The starting design is a 68-residue minibinder with no well-defined modelled position on its target, a flavodoxin-like domain-containing protein from Companilactobacillus. All structures here, and the effect of every edit, are inferred from computation rather than measured.

Target: MGLYLWEEKHMKSIVIYFSESGNTKKAAQFIAQETHSDIDELKPIKPYPDNYDQLVERSGDEIDNNIHPEIDKNLNFSDYNVIYLGYPTWYHRTPMIIDSFFDTYDLSSKTIIPFTTTYSSEFDESKPFIEKIASTKNVTLSPGFRANSNTEIKKYLAK

Starting design: MITVTLTDGSEVVLAEDASEFTSSAPQYNVLRITLAELMARMRARGVTEEEDLAAVKRAYRKLRFGDQ

Computed backbone of the complex, before any changes:
Amino acid sequence: MGLYLWEEKHMKSIVIYFSESGNTKKAAQFIAQETHSDIDELKPIKPYPDNYDQLVERSGDEIDNNIHPEIDKNLNFSDYNVIYLGYPTWYHRTPMIIDSFFDTYDLSSKTIIPFTTTYSSEFDESKPFIEKIASTKNVTLSPGFRANSNTEIKKYLAK
Amino acid sequence: MITVTLTDGSEVVLAEDASEFTSSAPQYNVLRITLAELMARMRARGVTEEEDLAAVKRAYRKLRFGDQ
């Protein structure tokens, strides 16, 4: 069995992202392009409001009351070994819909590569929260990264 | 930085960075105070109108939220 055949059977990957302002979507699209991954959006059944103040209030209520917003269960991960999981950093942490993702899907044996978009903070602000979620699941959590620019994304992917 | 003007005309200043605090109004660093603590301090200072308390809460949440 040659190295060539092994590489043709390489892992299939998908980018799953949550985005409200479009920044995480833009990062997810570039990651999918660079990695030749499939891509899909993580959406709550009840959409977040378009109004910024209402978005801030709803997401604050979710955190304060430990609410995991319900999501559609319309994705099948059986063909993927690697999931790039993208989110904005809200309230210096992961948005509560990320908890909902891990609640809804059995991601056993998957490798999760988190990426976040921020205003100015680093991946370290959301890192303990994604680590805590993943520690309760049978997943491999890879080092995550800030994806605020294509340069940052390329730097991570070149490792 | 967000300055909240209360119904009585007084002001409360919220920020994430102490260097932003240049006003004589009461000033709170949202990275060093919880929402529950902030609300308690507002009530202790005599802020009792629900719309004033809601405005302070919204300002705190906006600063803590960040944007991506």

Each step edits the incumbent, meaning the best design so far, and is judged against it.

Step 1 makes R61Y and Q68N, and predicted association with the target is disfavored relative to the incumbent. The binder trades a positive charge in its second helix for an aromatic ring and shortens its last side chain. Neither version has a reliable placement, so contacts cannot explain the difference, and the starting design stays.

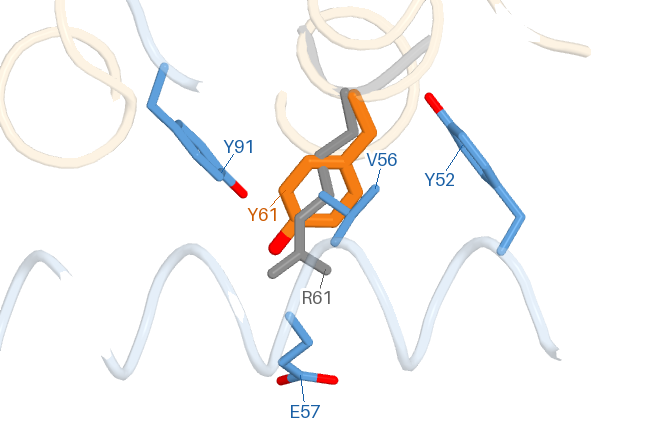
R61Y with the old binder overlaid on the new pose, showing the old side chain in gray, the new one in orange, and target Tyr52, Val56, Glu57 and Tyr91 in blue. In every panel, a dashed line is a polar contact in that particular model; the text counts only contacts that most of the models share.

In step 2, were the binder to take on L35Q, the expected result would be a loss of binding. A polar amide replaces a hydrophobic side chain in the first helix. The pose is uncertain both before and after, which leaves the cause open, and the edit is set aside.

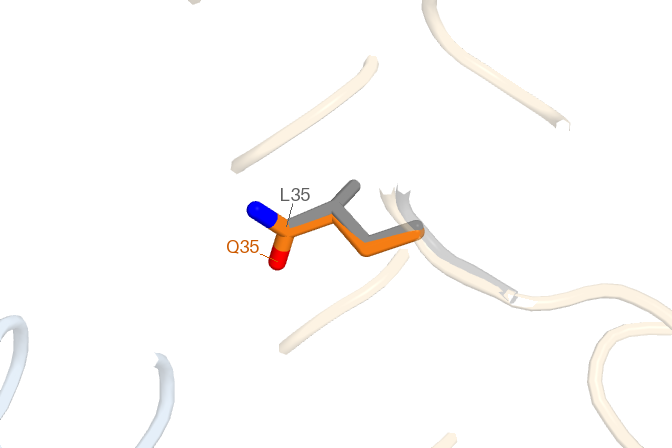
L35Q with the old binder overlaid on the new pose, and no target residue near enough to draw.

Step 3, D67G, is classed as affinity-enhancing in the prediction. The binder now settles into a defined pose, with Gly67 in its C-terminal loop just grazing target Tyr52. Glycine offers so little contact that the gain plausibly comes from removing a negative charge near an acidic target surface, or from freeing the backbone. This variant becomes the incumbent.

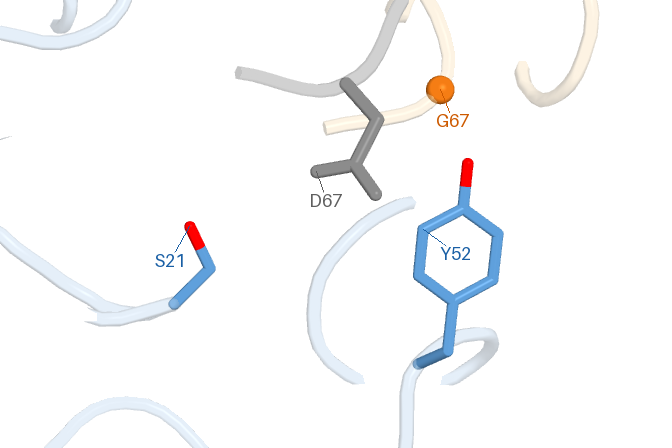
D67G beside target Ser21 and Tyr52.

In step 4, the computed effect of E16A and L35E on binding is a large reduction. In the incumbent, loop residue Glu16 hydrogen-bonds to target His92, and Leu35 lightly touches target Asp64. Alanine cannot make that side-chain bond, and glutamate would bring one acid up to another. Either could explain why the variant has no dependable pose, and both are dropped.

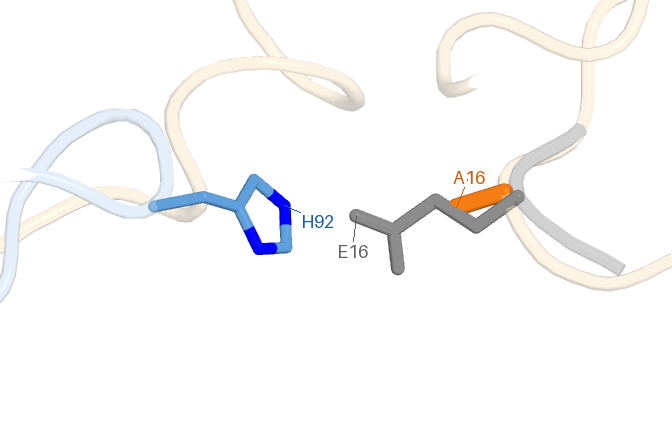
E16A overlaid on the earlier pose, beside target His92.

If R64P and G66R are made, as in step 5, the binder is predicted to bind far worse. Its Arg64, in the second helix, rests against target Tyr91 and His92 and hydrogen-bonds to the Tyr91 backbone, while its Gly66 brushes target Tyr119. Proline may distort the helix, and arginine may not fit the turn that follows. The placement becomes uncertain and the incumbent stands.

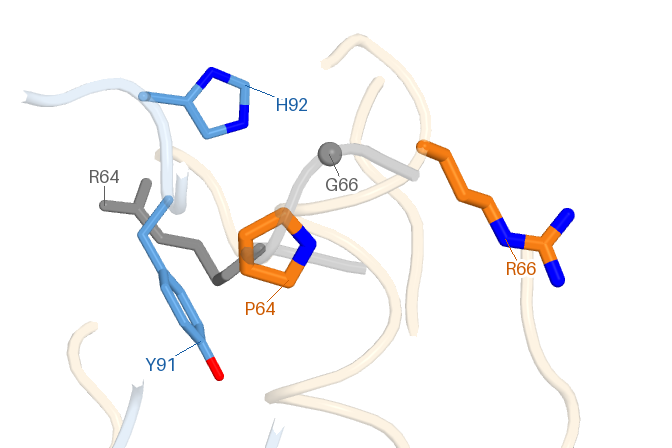
R64P and G66R overlaid on the earlier pose, with target Tyr91 and His92.

For the step 6 binder, carrying F65W and Q68Y, modelled association is strongly disfavored. The incumbent's Phe65, in the second helix, nestles among target Tyr52, Leu55, Val56, Trp90 and Tyr91 and shares a backbone hydrogen bond with Tyr91. Its Gln68 hydrogen-bonds to target Asn23 and lies against Thr118 and Tyr119. Both replacements are bulkier and could crowd these sites. No clear pose remains, and neither is kept.

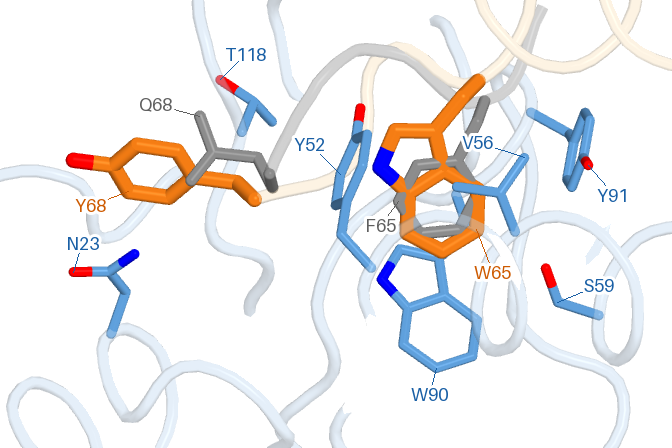
F65W and Q68Y among target Asn23, Tyr52, Val56, Trp90, Tyr91 and Thr118.

Were the binder to take on R58I and R64F, in step 7, the result would be a large predicted loss of binding. Both edits remove positive charge from the second helix. Binder Arg58 only skims target Glu57, whereas Arg64 has a side-chain hydrogen bond to the target's Tyr91 backbone that phenylalanine cannot supply. That makes R64F a reasonable suspect, though it is not tested alone. The variant lacks a settled pose and is discarded.

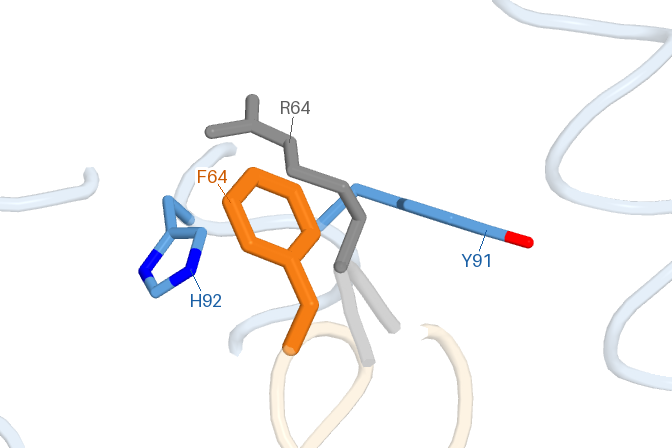
R64F next to target Tyr91 and His92.

Step 8, F65Y alone, is computed to be strongly affinity-reducing. The only addition is a hydroxyl on the ring that sits between the target's Tyr52, Leu55 and Val56 and its Trp90 and Tyr91, yet the binder can no longer be placed reliably. The likely reading is that this hydrophobic pocket has neither room nor a partner for a polar tip. Phe65 stays.

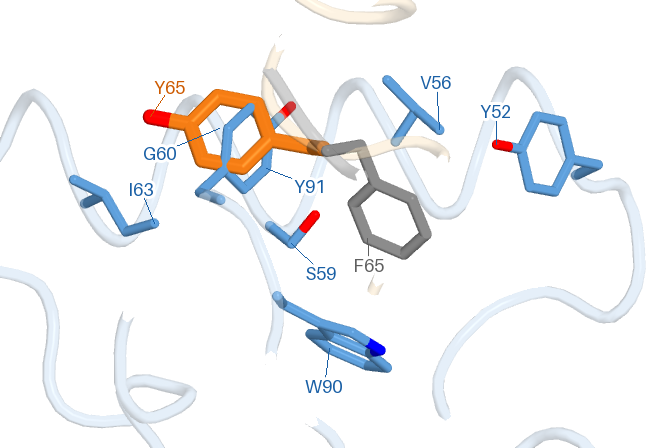
F65Y overlaid on the earlier pose, among target Tyr52, Val56, Ser59, Gly60, Ile63, Trp90 and Tyr91.

In step 9, the predicted effect of F65I, judged against the incumbent, is a large reduction in binding. Isoleucine is hydrophobic but shorter and branched near the backbone, and probably cannot fill the pocket or meet target Trp90 and Tyr91 as a flat ring does. The pose again becomes uncertain and the edit is rejected, suggesting that hydrophobicity alone is not enough.

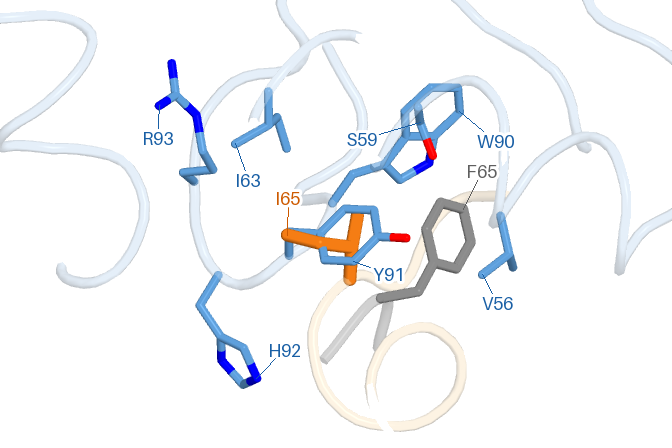
F65I overlaid on the earlier pose, near target Val56, Ser59, Ile63, Trp90, Tyr91 and His92.

If L31N and L35Q are made, in step 10, the binder is expected to bind far better. Its Gln35 hydrogen-bonds to target Asp64, which leucine only grazed, while loop residue Asn31 makes much lighter contact with target His92 than Leu31 did. Elsewhere, binder Arg58 now lies against target Glu57, and binder Arg64 swaps a hydrogen bond to the target's Tyr91 backbone for one to His92. Binder Arg61 stops packing against target Asp61, though the two are salt-bridged.

An amide suits an exposed carboxylate better than leucine does, but L35Q alone ranked worse in step 2. Its value may depend on the pose established with Gly67, or L31N may supply the gain. The pair shares the credit and enters the incumbent.

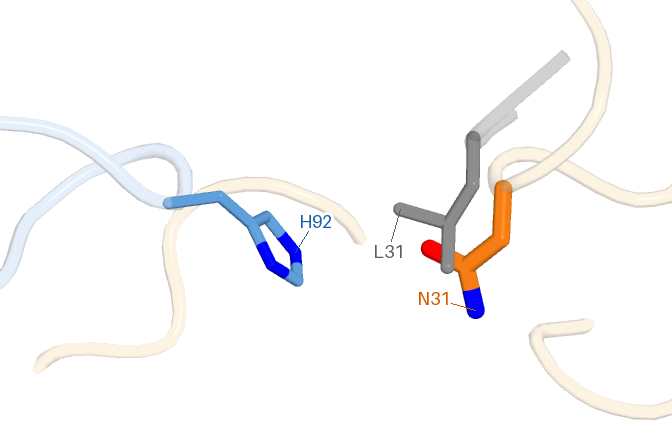
L31N beside target His92.

With R58A and F65R, in step 11, predicted association is heavily disfavored relative to the new incumbent. Alanine gives up most of the side chain that met target Glu57, and arginine puts a charge where Phe65 filled the hydrophobic pocket. Given the single edits at position 65, the latter could well account for the loss of a defined pose. Neither edit is retained.

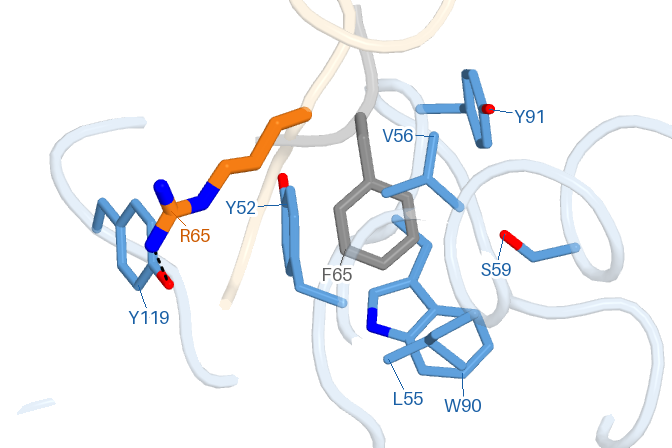
F65R among target Tyr52, Leu55, Val56, Trp90, Tyr91 and Tyr119.

Taking on F65W and G67F in step 12 would bring a large loss of modelled binding. Binder Gly67 sits just within reach of target Tyr52 and Trp90, which also line the pocket for Phe65. Enlarging both binder residues may overfill this corner, although the variant's placement is too uncertain to show a clash. The incumbent is unchanged.

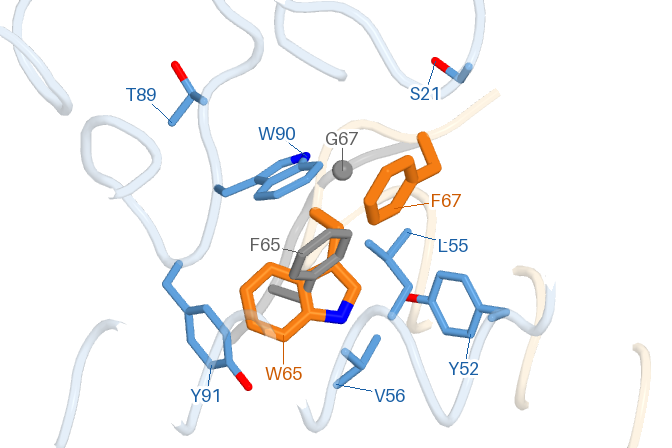
F65W and G67F with target Ser21, Tyr52, Leu55, Val56, Thr89, Trp90 and Tyr91.

Step 13 pairs R58D with G67N and is classed by prediction as strongly affinity-reducing. Aspartate would face target Glu57 with a like charge, and it also tends to weaken helices. Asparagine adds a short polar side chain where glycine brushed target Tyr52 and Trp90. Repulsion is a plausible cause, but with paired edits and no firm pose it remains an inference. Both are dropped.

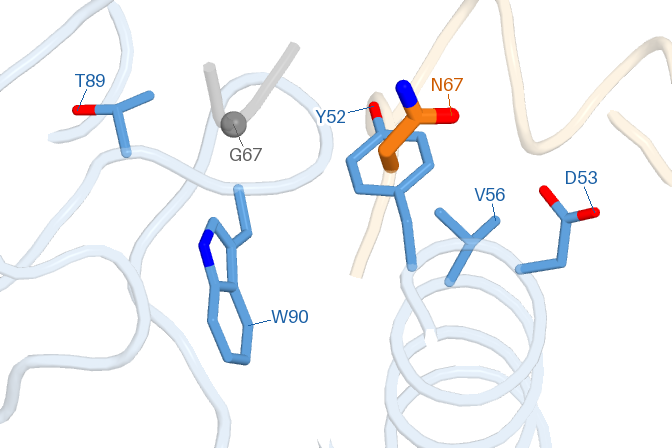
G67N overlaid on the earlier pose, near target Tyr52, Asp53, Val56, Thr89 and Trp90.

In step 14, the effect of T5R and A18P is a reduction in predicted binding. Neither position, one in the binder's first strand and the other in a loop, touches the target consistently before or after. Binder Arg61 nevertheless loses its hydrogen bond to the backbone of target Glu57, which suggests an indirect effect through the binder's fold or orientation. The edits are not carried forward.

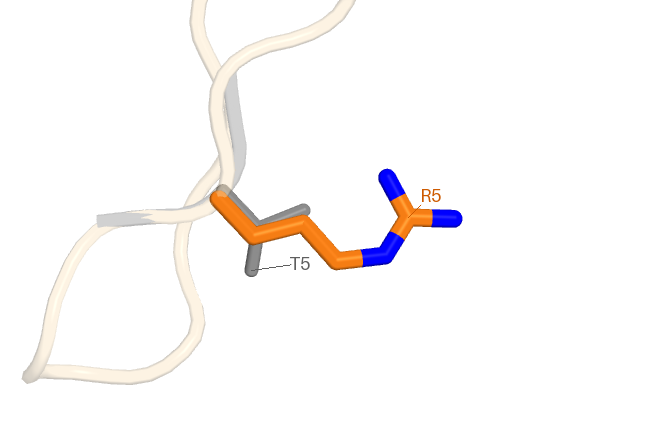
T5R, with no target residue close enough to draw.

If R61K and F65I are made, as in step 15, the binder is computed to bind far worse. Its Arg61 forms salt bridges with target Glu57, Asp61 and Asp64, hydrogen-bonds to the backbone of Glu57 and Gly60, and leans on Gly60 and Tyr91. Lysine keeps the charge but lacks the broad guanidinium group suited to such a network. Since F65I was already very damaging alone, the cost of lysine is unknown. The variant has no secure placement and is rejected.

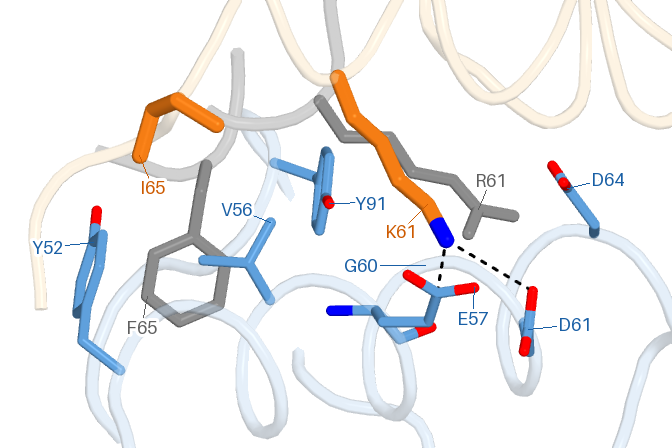
R61K and F65I with target Tyr52, Val56, Glu57, Gly60, Asp61, Asp64 and Tyr91.

For the binder carrying R64P and F65I, in step 16, association is predicted to be strongly disfavored. Proline removes the side chain that lies along target Tyr91 and His92 and hydrogen-bonds to the latter, while isoleucine takes the ring out of the neighboring pocket. As in the earlier variants with either edit, no defined pose survives, and the incumbent holds.

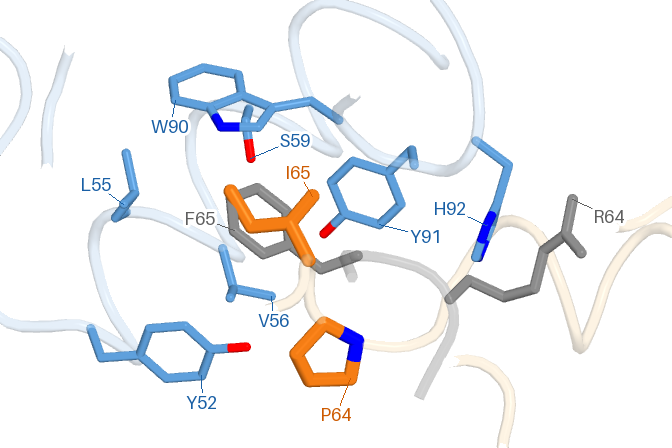
F65I and R64P among target Tyr52, Leu55, Val56, Trp90, Tyr91 and His92.

Were the binder to adopt Q35E and E49S in step 17, a large loss of binding would be expected. Its Gln35 can donate a hydrogen bond to target Asp64, whereas glutamate has a similar shape but would repel it. Binder Glu49, in a loop, has no lasting target contact. This points toward position 35 and agrees with step 4, though neither step isolates the glutamate. The pose turns unreliable and both edits are discarded.

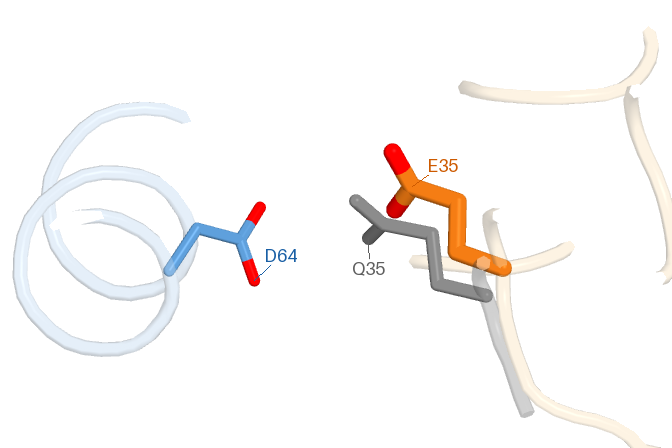
Q35E beside target Asp64.

Step 18 combines R58L with G67Q, and its predicted classification is affinity-enhancing. Where binder Arg58 lay against target Glu57, Leu58 spreads over Asp53, Val56 and Glu57, probably meeting the valine and the nonpolar stems of the acids. Binder Gln67 reaches the backbone of target Thr89 with a hydrogen bond and rests on Trp90, so this position need not be tiny. Binder Lys62 gains packing with target Tyr52 and Val56, while Arg61 loses its bond to the target's Gly60 backbone and Gln68 leaves target Tyr119. The edits' contributions cannot be separated, and both are kept.

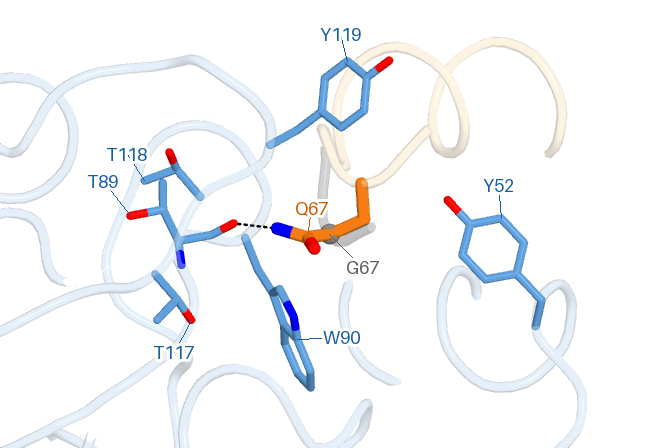
G67Q among target Tyr52, Thr89, Trp90, Thr117, Thr118 and Tyr119.

The step 18 variant is the best of the series. It differs from the start by L31N, L35Q, R58L and D67Q, ranks far above it in predicted binding, and has a confidently modelled interface.

Final design: MITVTLTDGSEVVLAEDASEFTSSAPQYNVNRITQAELMARMRARGVTEEEDLAAVKLAYRKLRFGQQ

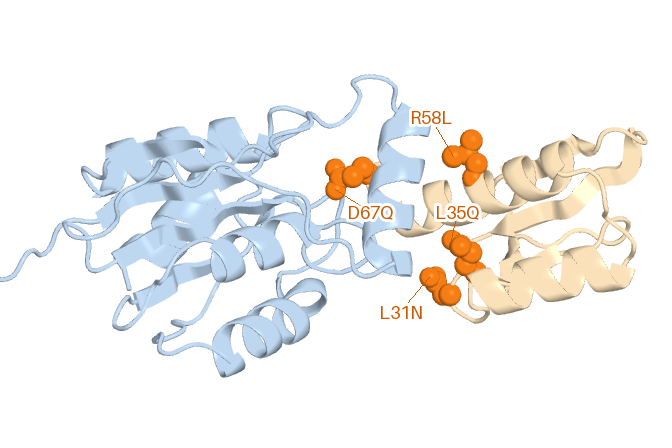
The whole final complex, with the target in pale blue, the binder in pale orange, and side chains that differ from the start as orange spheres.

The predictions favor a binder whose second helix sets a phenylalanine, Phe65, into the pocket formed by target Tyr52, Leu55, Val56, Trp90 and Tyr91, with a backbone hydrogen bond to Tyr91. Along the target's acidic helix they favor positive charges and hydrogen-bond donors: binder Arg61 for target Glu57, Asp61 and Asp64, binder Lys62 for target Asp53, and binder Gln35, accompanied by Asn31, for target Asp64. Binder Arg64 supplies a long side chain across target Tyr91 and His92. Leucine at binder position 58, near target Val56, is favored together with glutamine at 67, a neutral side chain long enough to reach target Thr89, while binder Gln68 rests on target Tyr52.

The clearest thing to avoid is replacing Phe65, where even tyrosine or isoleucine alone causes a large predicted loss. Aspartate at binder position 67 also ranks below glycine. On the weaker evidence of paired edits, the predictions disfavor acids at binder positions 35 and 58, replacement of Arg61 or Arg64, and bulky residues in the C-terminal loop.